A phenylalanine, the only aromatic residue in the site, sits among methionines and leucines on a helical stretch of the target, a DUF2383 domain-containing protein from Bacillota. Facing it is a 79-residue minibinder with two helices. Every structure and outcome here is computed, so a prediction rather than a laboratory measurement settles each comparison.

Target sequence: MNEDTRLLLKECDAGTKMAVDTIDQVLPSIHSSDFKNGLKKYRDAHVSFGDKLHALLSDGDEAAGDIGIMAKASARLMTGFRLMLDDSDKKIASMLTDGCNMGIKSIEKYLNQYTKASKEARKTAENIVRLEENMMEDLRPYL

Starting binder: MSEEVREEIEDVFDEEEEEVKKEIRKIMKKYGVNPKDRGDDPGRRRAAEKEAMKVMEKAMPKLNRRLSDVLKRDDEERR

Backbone model:
């Protein structure tokens, strides 16, 4: 596995783990059952991408943990602070939309940076971008 | 990464989180806002959010530094 492939996959893995943790953190506060059920669908999709990323990384993958730990801790603290101030469905949808935008921006930057990443890794990253775009569309009714 | 390191990471996070929560509770009381009150003054809520963000601006680098120190020690001990 070349270095660009490894780095792209590691960044995507950190992002999907952060997304799952954020979704888990906000789910108990969501009031609309349709919103909650739709968000569970997106949680499961992020878990599935995480499993795929781990399968692609499995032979000698140990550095992804450090990146993921720092990202998850920062996201967990920020999300917790925002929920203390406002736990409405509207605010949660706003926070999740911001997260999707940041995720898309980050992955597109990685795709531009890691130009020698394998076709499979690049396709996986592009599919994650698509997932985030679909999630943003489904969040719009709750903004 | 060892279970002891994982526990230390959680302990560091829990300590920083609790300190942040204490400061944010003070801010919420100061401005008379709470997460479930939809009728509060938008101006007071915006002021509370601005002040709480300053707490986060100090807390985030501190959390990152403390977690980085734990991970650095684990890395050195793996030698």
């Amino acid at each position: 596995m070349n270095e660009d492939t490894r780095l792209l996959l590691k960044e995507c893995d950190a992002g999907t783990k952060m997304a799952v943790d954020t979704i888990d953190q906000v789910l108990p506060s969501i009031h609309s059952s349709d919103f909650k059920n739709g968000l569970k669908k997106y949680r499961d999709a992020h878990v599935s991408f995480g499993d795929k990323l781990h399968a692609l990384l499995s032979d000698g993958d140990e550095a992804a943990g450090d990146i993921g730990i720092m990202a998850k801790a920062s996201a967990r603290l920020m999300t917790g602070f925002r929920l203390m101030l406002d736990d409405s469905d509207k605010k949660i949808a706003s926070m999740l939309t911001d997260g999707c935008n940041m995720g898309i921006k980050s992955i597109e930057k990685y795709l531009n940076q890691y130009t020698k990443a394998s076709k499979e890794a690049r396709k996986t990253a592009e599919n994650i971008v698509r997932l985030e775009e679909n999630m943003m569309e489904d969040l719009r009714p709750y903004l | 990464m060892s279970e002891e390191v994982r526990e230390e990471i959680e302990d560091v996070f829990d300590e920083e989180e609790e300190e942040v929560k204490k400061e944010i509770r003070k801010i919420m009381k100061k401005y008379g806002v709470n997460p479930k009150d939809r009728g509060d003054d938008p101006g007071r809520r915006r002021a509370a959010e601005k002040e709480a963000m300053k707490v986060m601006e100090k807390a985030m680098p501190k959390l990152n530094r403390r977690l980085s120190d734990v991970l650095k020690r684990d890395d050195e001990e793996r030698r």

All edits are to the binder. Each design is made from, and compared with, the best one so far, called the template.

The first design, Ile9→Asp/Ile24→Tyr, is a far poorer predicted binder. In the template's first helix, Ile9 rests on target Ile69 and Ile24 on target Met84 and Leu85. The variant has no reliable pose to inspect, but placing a charge against a hydrophobic side chain at position 9 is a plausible cost.

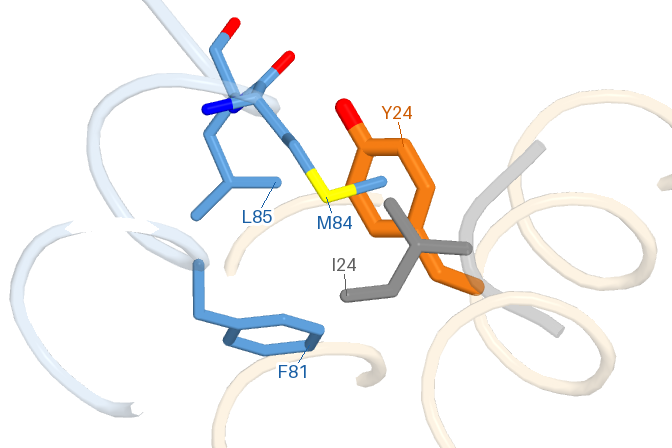
Ile24→Tyr is shown near target Phe81, Met84 and Leu85, with the old side chain gray, the new one orange and target residues blue. Only one of the repeated predictions is pictured each time, with dashes for its possible hydrogen bonds; the discussion ignores those that don't recur across predictions.

Pro35→Ile/Lys36→Ser/Met56→Lys also gives a much poorer predicted binder. Originally, loop residue Pro35 touches target Met84, Asp86 and Asp87, Lys36 pairs with that Asp87, and Met56, in the second helix, lies against target Leu77, Met78 and Phe81. The new arrangement is uncertain, though lysine seems ill suited to the greasy surroundings of position 56.

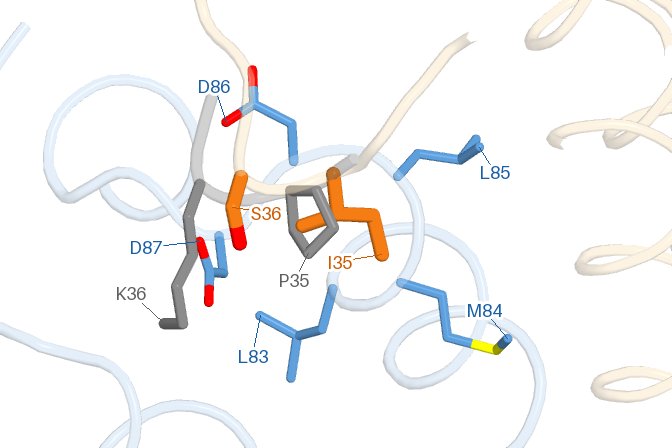
Pro35→Ile/Lys36→Ser appears beside target residues Leu83 through Asp87.

With Glu17→Pro/Ile24→Glu, predicted binding is far poorer, and the binder cannot be placed with confidence. Glu17 normally leans on target Leu77. Proline, lacking a backbone NH, may disrupt the first helix, while Glu24 would bring charge toward target Met84 and Leu85. Either could be responsible.

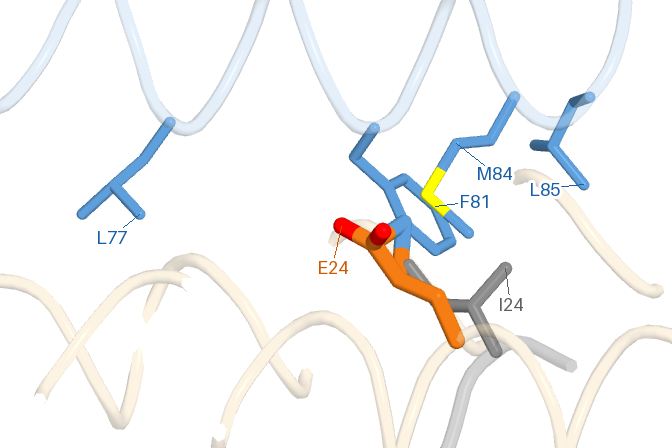
Ile24→Glu is drawn with target Leu77, Phe81, Met84 and Leu85.

Asp14→Asn/Met56→Leu leaves predicted binding about the same. Asn14 hydrogen-bonds to target Arg76, which Asp14 only grazes. Leu56 keeps target Met78 and Phe81 but lets go of Leu77. Nearby, binder Met60 gains target Met78, and binder Asn64 loses its hydrogen bond to target Ser74. Gains and losses may cancel, and the template stays.

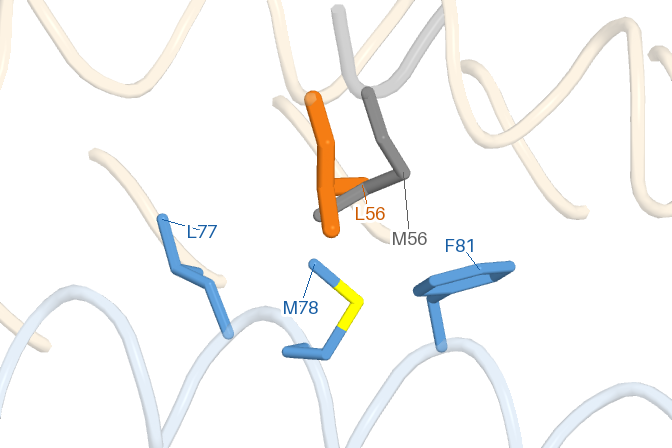
Met56→Leu faces target Leu77, Met78 and Phe81.

Met1→Lys/Ile24→Tyr is likewise a comparable predicted binder and is not kept. Lys1 retains target Ile69 and adds a salt bridge to target Asp66. Tyr24 still covers target Met84 and Leu85 and hydrogen-bonds to the Met84 backbone, while binder Val20 and Met28 lose their packing. Since tyrosine is tolerated here, Ile9→Asp becomes the likelier culprit in the first design.

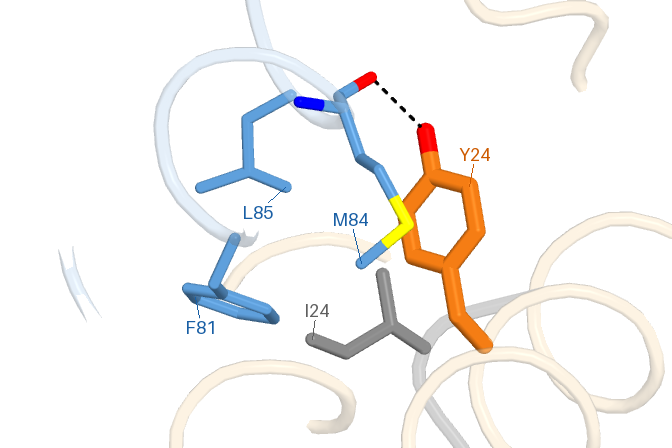
Ile24→Tyr is seen against target Phe81, Met84 and Leu85.

Met28→Phe/Met53→Tyr makes a better predicted binder and becomes the template. In the first helix, Phe28 keeps target Leu85 but gives up Met84. In the second, Tyr53 keeps target Phe81 and trades target Met78 for Leu85. Rigid rings may fit this hydrophobic patch better than flexible methionines, but the contacts show no obvious net gain, and neither edit can take the credit alone.

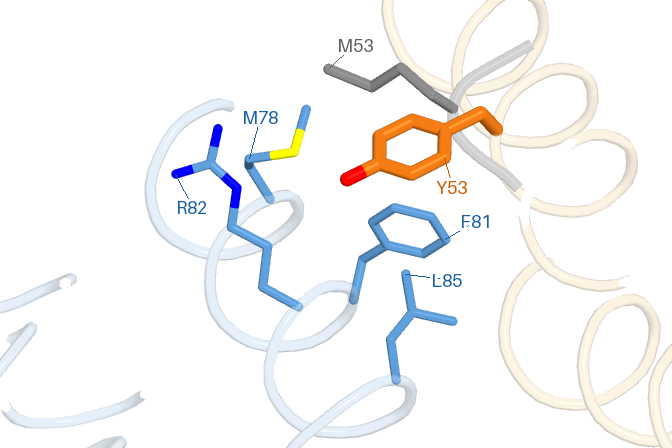
Met53→Tyr is shown with target Met78, Phe81, Arg82 and Leu85.

Ile24→Val/Met60→Leu changes predicted binding little and is set aside. Position 24, which in this template touches target Phe81 and Met84, reaches both as valine. Leu60 meets target Ser74 and Leu77 just as methionine does. Both positions appear to accept conservative hydrophobic swaps.

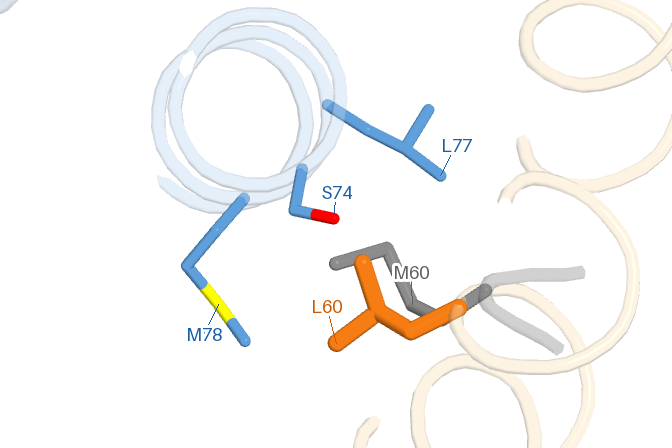
Met60→Leu lies beside target Ser74, Leu77 and Met78.

Pro35→Ile/Glu57→Asp/Asp75→Arg yields a better predicted binder, and all three edits carry forward. Ile35 settles onto target Met84 and Leu85, which the template's proline only brushes. Arg75 forms a salt bridge with target Asp66, whereas Asp75 has no stable partner. Position 57 makes no lasting contact either way. Binder Met60 also gains target Met78, while Tyr53 releases target Leu85. Loop packing and charge pairing are both plausible contributors, and the result suggests that Ile35 is not what spoils the second design.

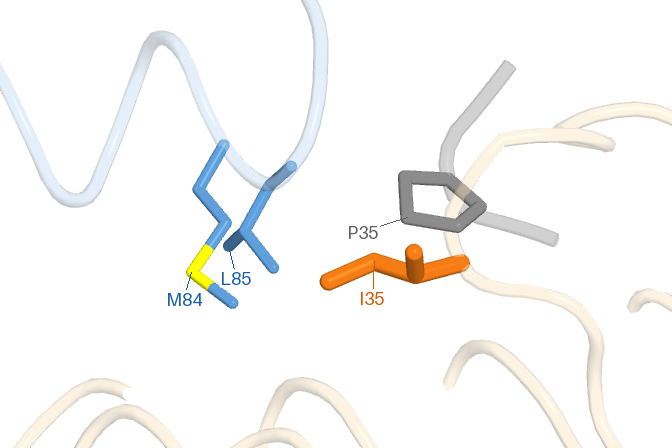
Pro35→Ile is drawn next to target Met84 and Leu85.

Tyr53→Leu/Met56→Phe/Met60→Lys is a poorer predicted binder. Leu53 still touches target Phe81, and Phe56 preserves the contacts with target Leu77, Met78 and Phe81. The visible loss is at position 60, where methionine spans target Ser74, Leu77 and Met78 but lysine hardly reaches Leu77. Although similar in length, lysine has a charged tip that probably prefers water.

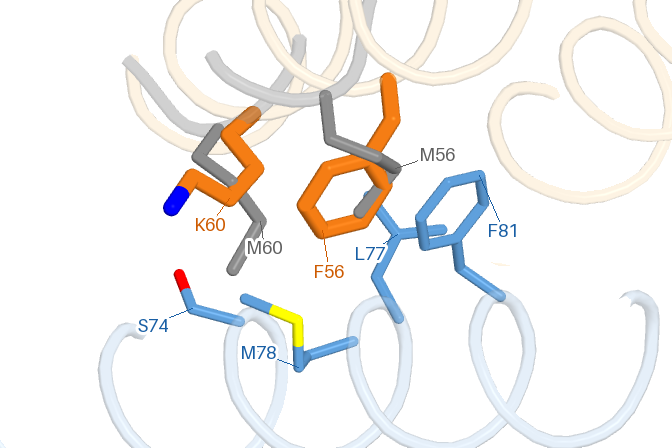
Met56→Phe/Met60→Lys appears with target Ser74, Leu77, Met78 and Phe81.

For Lys21→Gln/Met60→Leu/Asn64→Ala, predicted binding is essentially unchanged, so the template stands. Gln21 rests on target Met84 as lysine does, and Leu60 holds target Ser74 and Leu77 without Met78. Ala64 cannot make asparagine's hydrogen bond to target Ser74, and binder Asp14 loses a salt bridge to target Arg76. These polar links seem dispensable, though new packing of binder Ser68 on target Met70 may compensate.

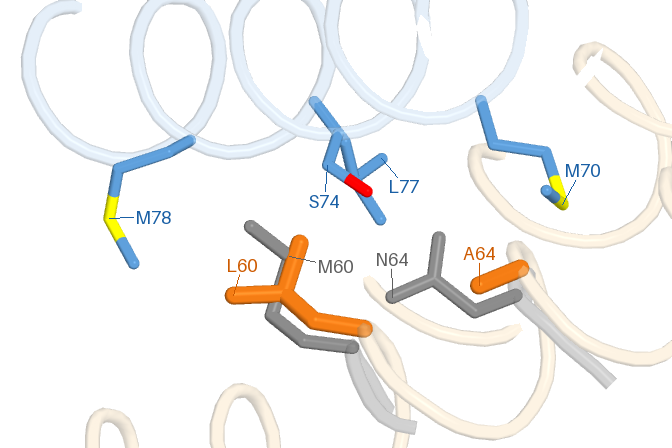
Met60→Leu/Asn64→Ala is shown along target Met70, Ser74, Leu77 and Met78.

Phe13→Tyr/Tyr53→His/Leu63→Glu produces a far poorer predicted binder. In the template, Phe13 and Leu63 both cover target Ala73 and Leu77. Tyr13 keeps Ala73 and hydrogen-bonds to the backbone of target Ile69, but leaves target Arg76 and Leu77. Glu63 finds no steady partner, while His53 stays on target Phe81. Binder Met60 also comes off target Leu77 and Met78, so the added polarity apparently unsettles the hydrophobic center.

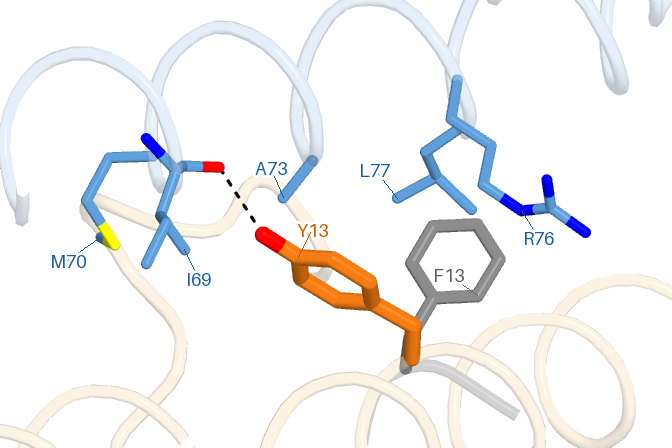
Phe13→Tyr is pictured with target Ile69, Met70, Ala73, Arg76 and Leu77.

After Met1→Phe/Arg25→Pro/Ala59→Ser, the design is a poorer predicted binder. Phe1 takes over methionine's contact with target Ile69, Pro25 presses on target Met84 where arginine only skims it, and Ser59 loses alanine's faint touch on target Leu77. Binder Lys21, Ile35 and Asp14 part from target Met84, Leu85 and Arg76, respectively. A proline distorting the first helix could explain such scattered losses.

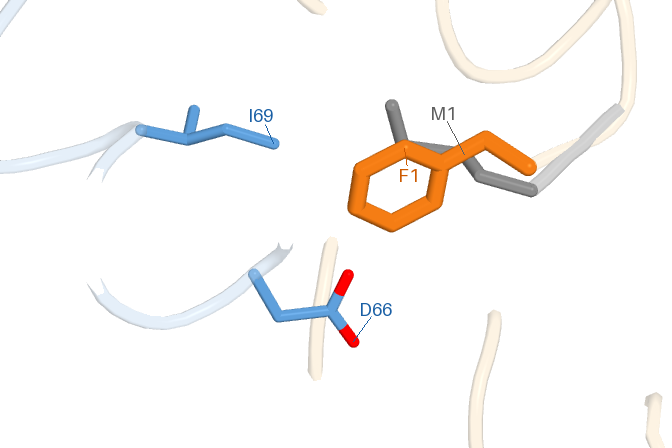
Met1→Phe sits near target Asp66 and Ile69.

Glu49→Arg/Tyr53→Lys/Leu71→Gln makes a much poorer predicted binder. Arg49 keeps glutamate's contact with target Leu85, but Lys53 nearly loses target Phe81. Gln71 only brushes target Asp66 and Ile69, against which leucine packs. The salt bridge from binder Arg75 disappears too, as does binder Leu63's contact with target Leu77. Polar replacements at separate packing positions may loosen the whole second helix.

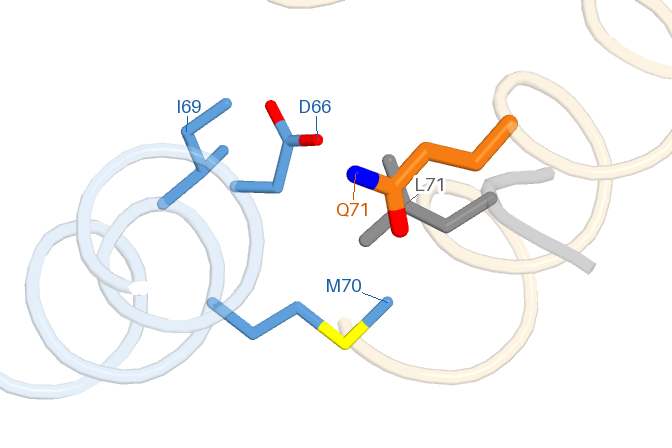
Leu71→Gln is drawn with target Asp66, Ile69 and Met70.

Predicted binding is poorer with Arg45→Met/Leu67→Tyr. Methionine cannot replace arginine's hydrogen bond to the backbone of target Leu85 and makes no lasting contact. Tyr67 keeps target Met70 and extends to Ile69, while binder Leu63 and Leu71 lose packing. The lost hydrogen bond, crowding by the larger ring, or both could be at fault.

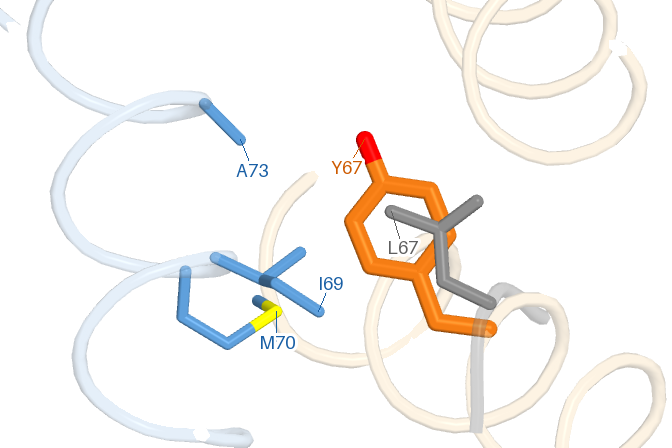
Leu67→Tyr is shown near target Ile69, Met70 and Ala73, with the old binder laid onto the new pose.

Glu17→Asp/Lys36→Thr/Leu71→Ile is a far poorer predicted binder, with no dependable pose. In the template, Glu17 lies on target Leu77, Leu71 meets target Asp66 and Ile69, and Lys36 no longer has a steady partner. These contacts do not explain so large a drop, although aspartate is shorter than glutamate and less favorable in a helix.

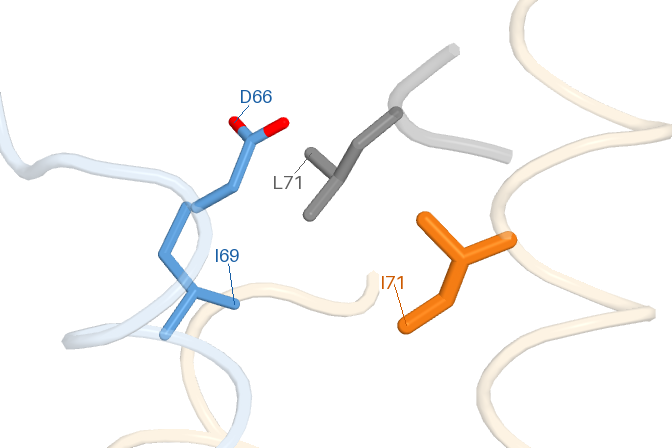
Leu71→Ile appears by target Asp66 and Ile69, with the variant laid onto the template's pose.

Glu17→Asp/Met56→Glu also gives a much poorer predicted binder whose placement is unresolved. Glu56 would put a charge where methionine meets target Leu77, Met78 and Phe81, echoing the earlier lysine there. Yet Asp17 is shared with the previous design, so the blame cannot be assigned to either edit.

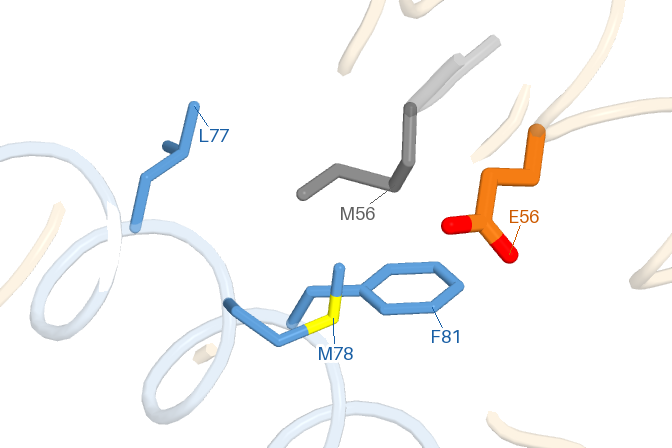
Met56→Glu faces target Leu77, Met78 and Phe81, with the variant laid onto the template's pose.

The best design overall carries Met28→Phe/Pro35→Ile/Met53→Tyr/Glu57→Asp/Asp75→Arg. It is a far better predicted binder than the start, and its interface is modelled with confidence.

Final binder: MSEEVREEIEDVFDEEEEEVKKEIRKIFKKYGVNIKDRGDDPGRRRAAEKEAYKVMDKAMPKLNRRLSDVLKRDREERR

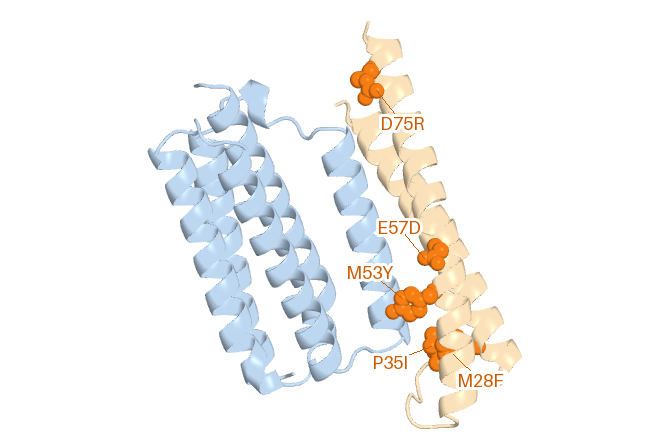
The whole final complex shows the target in pale blue and the binder in pale orange, with side chains that differ from the start as orange spheres.

The predictions favor a continuous hydrophobic face against this target. At its center, binder Phe13, Met56, Met60 and Leu63 surround target Leu77, with leucine tolerated at 56 and 60. Toward target Phe81, Met84 and Leu85, the favored combination has aromatic residues at binder positions 28 and 53 and isoleucine at 35, while 24 accepts isoleucine, valine or tyrosine. At the other end, binder Ile9, Leu67 and Leu71 cover target Ile69 and Met70.

Charge is favored at the edges, where binder Arg75 pairs with target Asp66, Arg38 pairs with target Asp86, and Arg45 reaches the backbone of target Leu85. Because the edits come in groups, the cautions are inferences: the predictions favor keeping charged or strongly polar side chains out of binder positions 9, 24, 53, 56, 60, 63 and 71, retaining glutamate over aspartate at 17, and avoiding proline within the first helix.